# Nanobody design against a DUF4116 domain-containing protein from Dialister micraerophilus

Target sequence: MNELEREENQRIMPNYNEMTKEEALNAVNQYAGAYDQLPKYLKEDKDIALKTVEVDPWKIENMSEQLRNNKKIVMAAVSREGETYKFVGNELKNNQEVINQALQNDSDVKSLLTQEQKKKIPIKIEQQSRGRERILKEKED

Starting nanobody, numbered sequentially rather than by an antibody scheme: EVQLVESGGGLVQAGGSLRLSCVASGINAGLFFMAWYRQPPGNERDWVATIRLGGTNYADSVKGRFTVSRDNAKNTLYLQMNSLEPEDTATYYCWDFFRNIWGQGTLVTVSS

All structures and binding effects described here, however plausible, are computed predictions and not measurements.

Trial 1. It would seem that R99Y, in CDR3, leaves predicted affinity about where it was. The binder's arginine packs against target Y31, and the tyrosine does the same, which suggests that the positive charge is dispensable. The starting design remains the current lead.

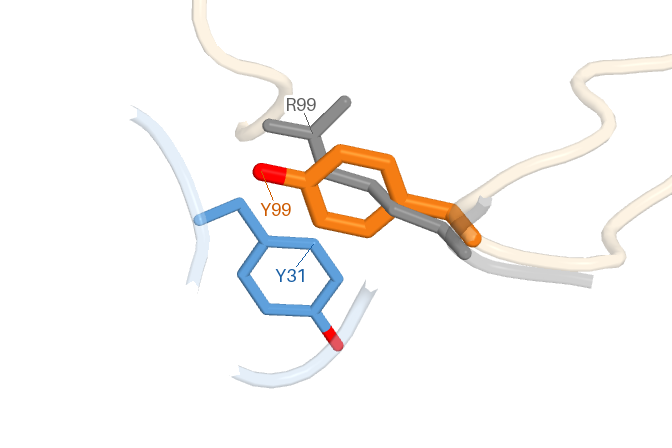
R99Y beside target Y31, with the old side chain in gray, the new one in orange and target residues in blue. These views use one predicted model apiece and draw its polar contacts as dashes; the text goes by what most predictions agree on, which may be fewer bonds.

Trial 2. For this binder, F97L+R99Y in CDR3 is predicted to help binding, and the variant becomes the current lead. Binder L97 keeps the phenylalanine's packing against target M13, Y16 and Q37, but gives up target M19 and a backbone hydrogen bond to Q37. Binder Y99 rests on target Y31, and in CDR1, binder L31 gains contact with target A27 and Q30 as binder F32 leaves Q30. Since R99Y alone is neutral, the leucine appears to make the difference, at least alongside Y99, perhaps by letting the loops settle differently.

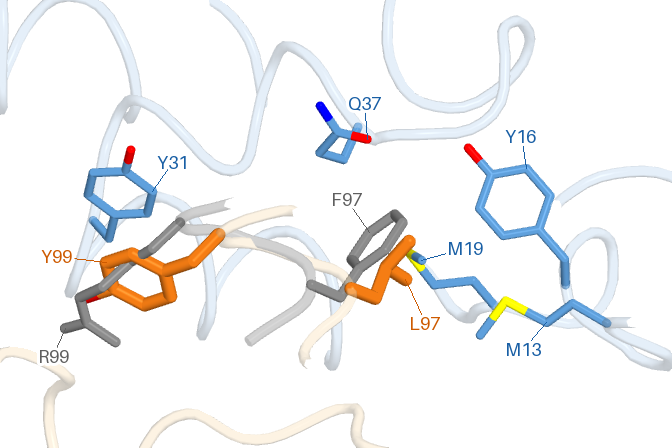
F97L+R99Y with target M13, Y16, M19, Y31 and Q37.

Trial 3. The L53W variant, altered in CDR2, is predicted to perform far worse against the target than the current lead. Binder L53 packs against E23 on a target helix, whereas the tryptophan variant has no reliably placed complex. The indole may be too bulky for this spot, and the edit is dropped.

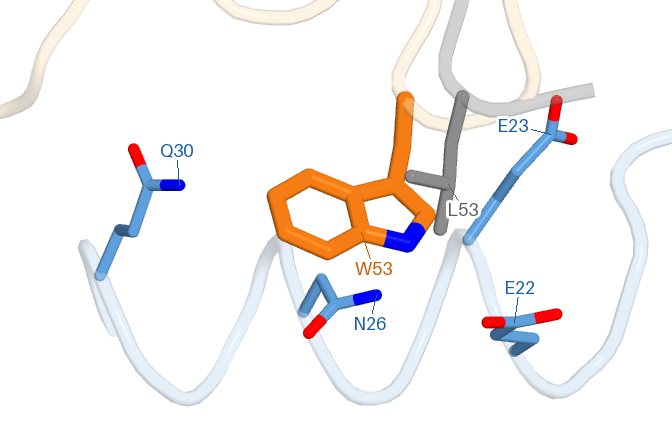
L53W with target E22, E23, N26 and Q30.

Trial 4. Given Y99I+N100S in CDR3, the expected binding is greatly diminished. Binder Y99 packs against target Y31 and binder N100 against target Q37, but the isoleucine finds no lasting partner and the serine only grazes Q37. CDR1 also rearranges, with binder A29 and F32 gaining contacts while N28 and L31 lose theirs. Both edits weaken a CDR3 contact, so neither can be singled out, and neither is kept.

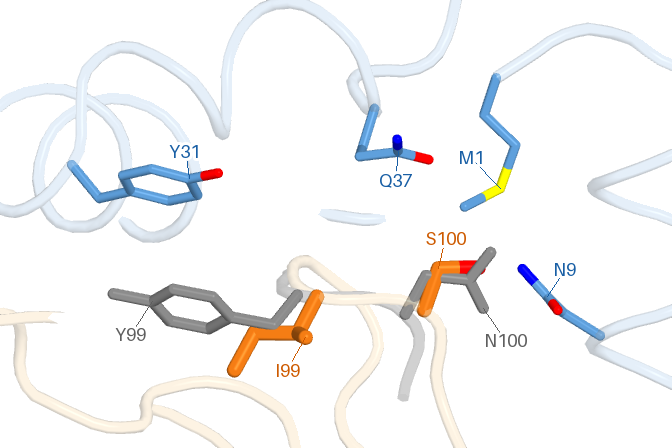
Y99I+N100S with target M1, N9, Y31 and Q37.

Trial 5. The computed reading for Y99D is a probable large loss in affinity. The binder's tyrosine lies against target Y31, and with aspartate the complex cannot be modelled with confidence. A short, negatively charged side chain presumably offers that ring little surface to pack on. Y99 stays.

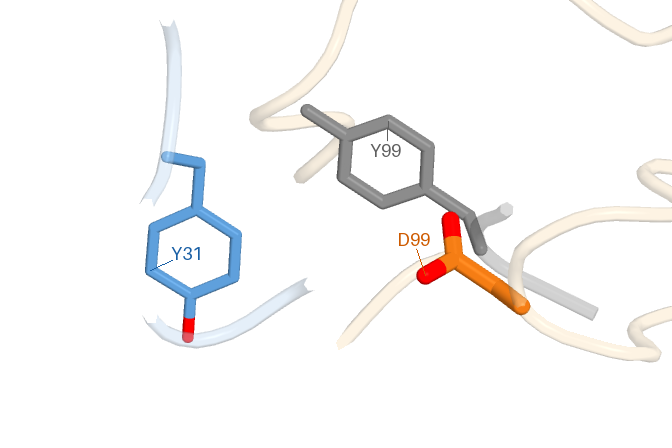
Y99D beside target Y31.

Trial 6. The predicted binding call for N28Y, in CDR1, is a large loss. Binder N28 hydrogen-bonds to the backbone of target Q30, and the tyrosine variant has no dependable bound arrangement. A large ring probably cannot reproduce the reach and geometry of the small amide, so the current lead stands.

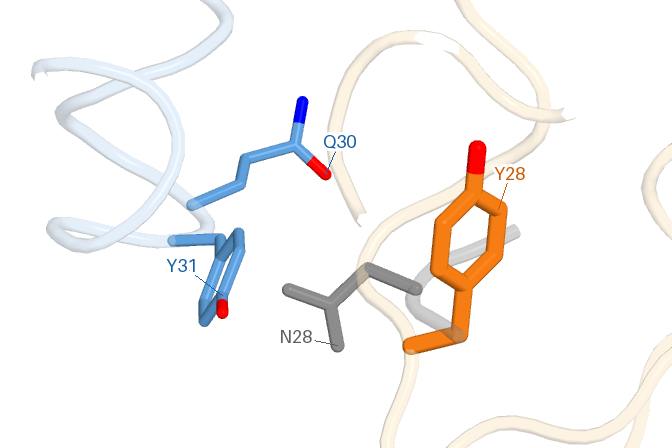
N28Y, laid onto the earlier design's pose, near target Q30 and Y31.

Trial 7. It would seem that N28G+L97F leaves predicted affinity lower, and the pair is set aside. Glycine at binder position 28 loses the hydrogen bond to target Q30. Binder F97 recovers target M19 and the backbone hydrogen bond to target Q37, but binder L31 leaves target A27, and binder E44 loses its salt bridge with target R11. The result fits the preference for leucine in trial 2, although the glycine may contribute.

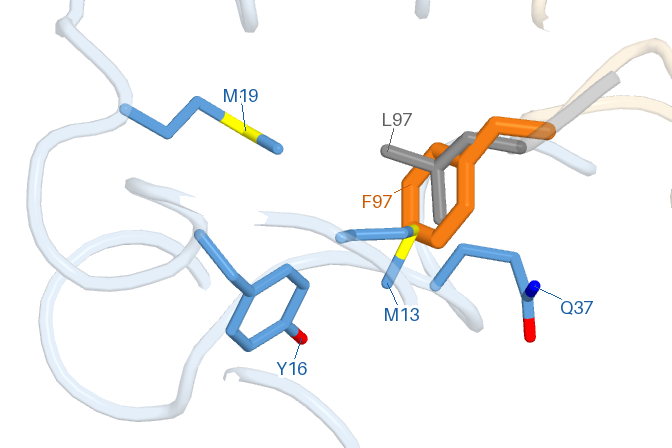
L97F with target M13, Y16, M19 and Q37.

Trial 8. For this binder, L97I is predicted to hinder binding severely. Binder L97 packs among target M13, Y16 and Q37, while its isomer yields no trustworthy complex. The two are similarly hydrophobic, so shape is the likely cause: isoleucine branches next to the backbone, where leucine and phenylalanine do not. L97 is retained.

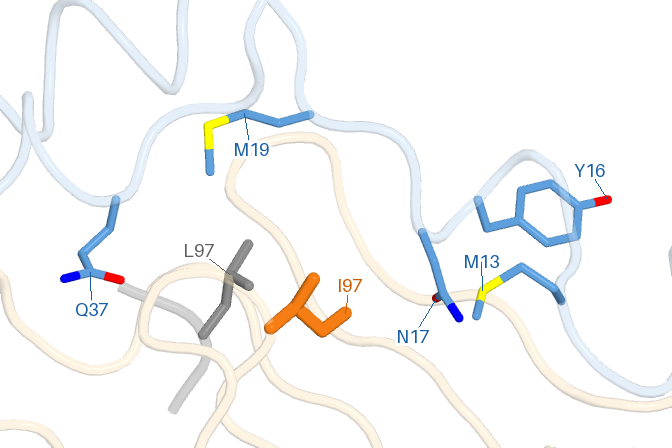
L97I with target M13, Y16, N17, M19 and Q37.

Trial 9. In the model, the G30N+F98H variant performs far worse than the current lead and is discarded. In CDR1, binder G30 only brushes target N26 and Q30, while in CDR3, binder F98 sits on a nonpolar patch of target M19, A27 and A34. The variant cannot be placed reliably. A polar histidine plausibly suits that patch poorly, but replacing the flexible glycine could also disturb CDR1.

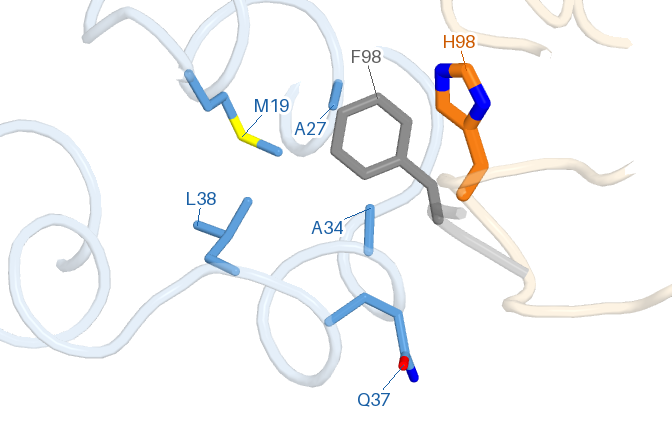
F98H with target M19, A27, A34, Q37 and L38.

Trial 10. Given G30A+R52H, the model expects much weaker binding. In CDR2, binder R52 forms a salt bridge with target E23, and binder G30 lies at the edge of contact. No credible complex emerges for the variant. Histidine is shorter than arginine and mostly uncharged, so it probably cannot sustain the bridge, though the alanine's share is unknown. Neither edit is carried forward.

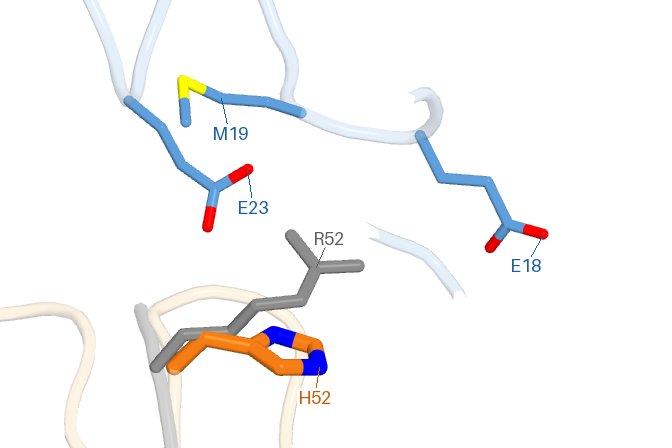
R52H, laid onto the earlier design's pose, with target E18, M19 and E23.

Trial 11. L31I, in CDR1, reads as a probable large loss in predicted affinity. Binder L31 packs against A27 and Q30 on a target helix, and the isoleucine variant's placement is uncertain. As at binder position 97, branching near the backbone may spoil the fit or the loop's shape. The leucine stays.

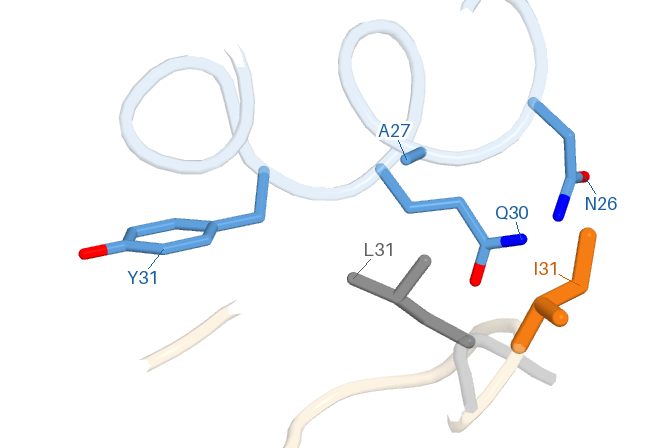
L31I, laid onto the earlier design's pose, with target N26, A27, Q30 and Y31.

Trial 12. The computed call for G30A+R52E is a large loss of binding, and the current lead is unchanged. A negative charge replaces the binder arginine that pairs with target E23, and no well-defined complex results. Repulsion is a reasonable inference. However, this trial shares G30A with trial 10, and the loss of the lightly contacting binder G30 could account for both.

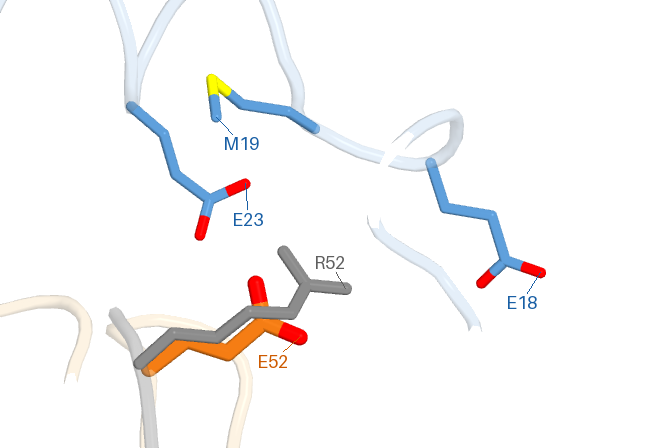
R52E, laid onto the earlier design's pose, with target E18, M19 and E23.

Trial 13. It would seem that Y99L leaves predicted affinity far lower, so it is not adopted. The binder's tyrosine packs against target Y31, whereas the leucine variant lacks a reliable binding mode. Hydrophobicity alone appears insufficient. Only tyrosine and arginine are seen to hold this contact, and both have a long reach and a flat group that can lie against a ring.

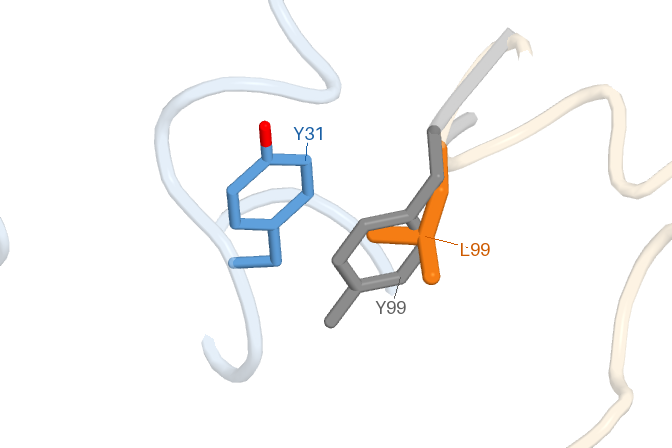
Y99L, laid onto the earlier design's pose, beside target Y31.

Trial 14. For this binder, G54N in CDR2 is predicted to help binding, and it joins the current lead. The glycine's backbone hydrogen-bonds to target E23, while the asparagine makes only glancing contact there. The gains lie nearby: binder T50 hydrogen-bonds to target N15, and binder R52 packs against target E18 and hydrogen-bonds to its backbone. Binder L31 loses target Q30, and binder L97 loses target Q37. The benefit is probably indirect, through a CDR2 better seated on the target's loop.

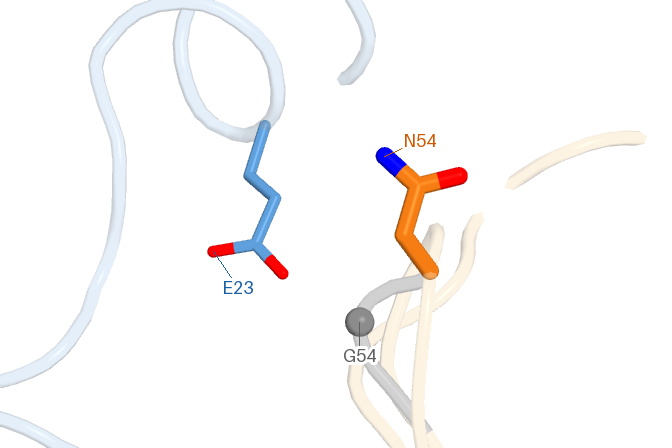
G54N beside target E23.

Trial 15. The N28G+Y99R variant is predicted to perform far worse against the target than the current lead, and is dropped. Binder position 28 now has no persistent contact as either asparagine or glycine, and binder R99 packs against target Y31 as the tyrosine does. Binder T50 loses its bond to target N15, while binder F32 gains target Q30. These small shifts do not explain so large a decline.

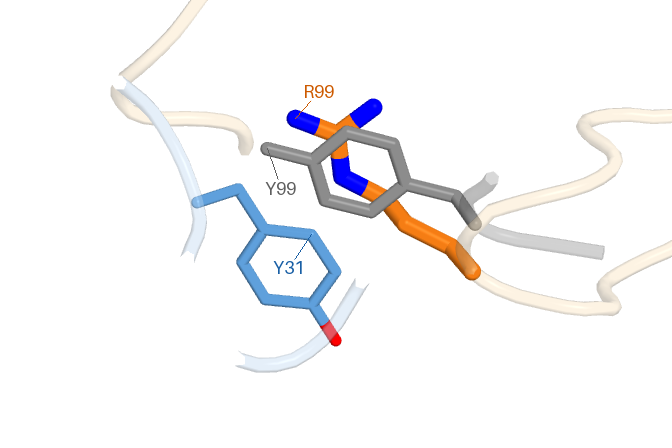
Y99R beside target Y31.

Trial 16. Given A29T+N100V, the expected binding is improved, and both edits enter the current lead. In CDR1, binder A29 barely reaches target Q30, whereas the threonine packs against target Y31. In CDR3, binder N100 now packs against target M1, and the valine adds target Q37. Binder F32 gains target E23 and binder L97 regains Q37, although the T50 bond to target N15 and the F98 contact with target L38 are lost. Both compact, branched side chains plausibly improve packing, but their contributions cannot be separated.

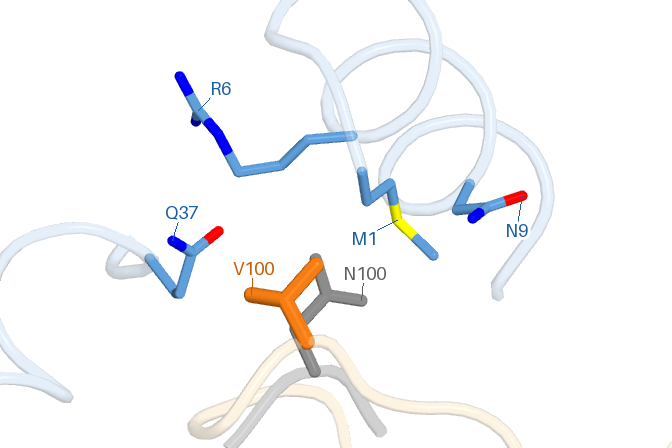
N100V with target M1, R6, N9 and Q37.

Trial 17. The modelled reading for L97F+Y99R is a probable large loss in affinity, so the current lead holds. The restored starting residues keep the same partners: target M13, Y16 and Q37 for binder F97, and target Y31 for binder R99. CDR1 shifts, however, as binder T29 leaves target Y31 and binder F32 leaves target E23 and N26, both moving onto target Q30. Binder N54 gains a hydrogen bond to target E22. The L97 and Y99 pair may matter through how it positions CDR1.

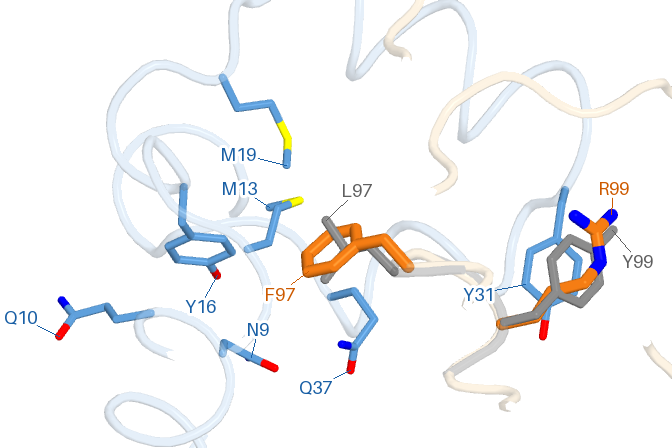
L97F+Y99R with target N9, Q10, M13, Y16, M19, Y31 and Q37.

Trial 18. The predicted binding call for N54P+L97I is a large loss, and neither edit is kept. Binder N54 lightly touches target E22 and binder L97 packs against target M13, Y16 and Q37, but the variant has no confidently modelled complex. L97I is very damaging alone in trial 8, so the effect of a rigid proline in CDR2 remains unknown.

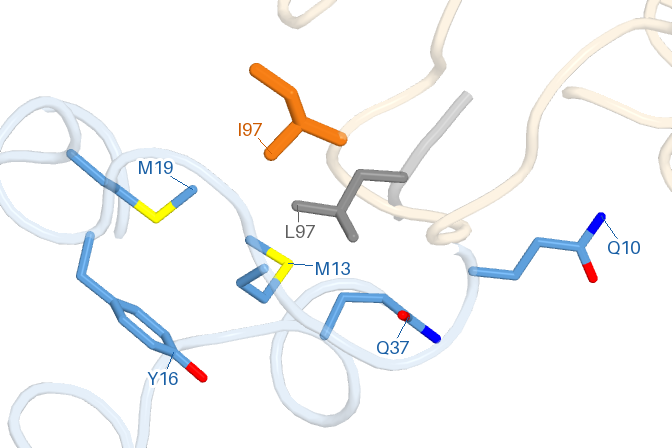
L97I with target Q10, M13, Y16, M19 and Q37.

The best design is that of trial 16, carrying A29T+G54N+F97L+R99Y+N100V. It is predicted to bind far better than the starting nanobody, with a confidently modelled interface.

Final sequence: EVQLVESGGGLVQAGGSLRLSCVASGINTGLFFMAWYRQPPGNERDWVATIRLNGTNYADSVKGRFTVSRDNAKNTLYLQMNSLEPEDTATYYCWDLFYVIWGQGTLVTVSS

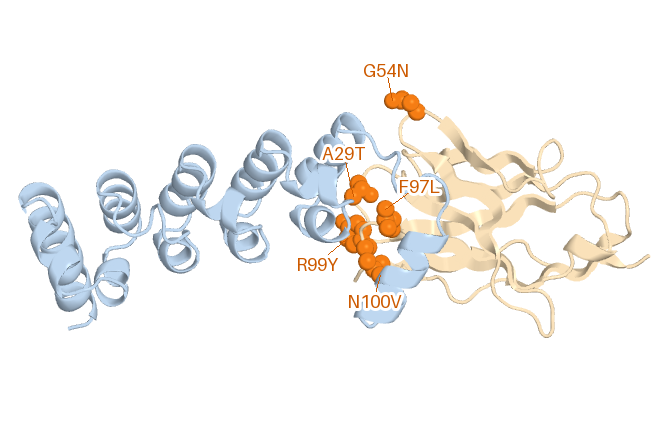
The final complex, with the target in pale blue, the binder in pale orange and the side chains that differ from the start as orange spheres.

The predictions favor a binder that covers the target's nonpolar surface with closely fitting side chains. Leucine at binder position 97 suits target M13, Y16 and Q37, and F98 covers target M19, A27 and A34. Tyrosine at binder position 99 suits target Y31, with T29 and V100 favored as a pair. Binder F32, F33, Y37, W47 and W95 add aromatic packing, though they are never varied.

At the target's acidic E18 and E23, the modelled interface uses binder R52 for salt bridges, with L53 packing against target E22, E23 and N26. Asparagine is preferred to glycine at binder position 54, and binder N57 hydrogen-bonds to target N15.

The predictions argue against isoleucine at binder positions 31 and 97, tyrosine at 28, tryptophan at 53, and aspartate or leucine at 99. They also disfavor returning to F97 and R99 together. Binder G30, R52 and F98 are best retained as well, although the evidence for each comes only from paired edits.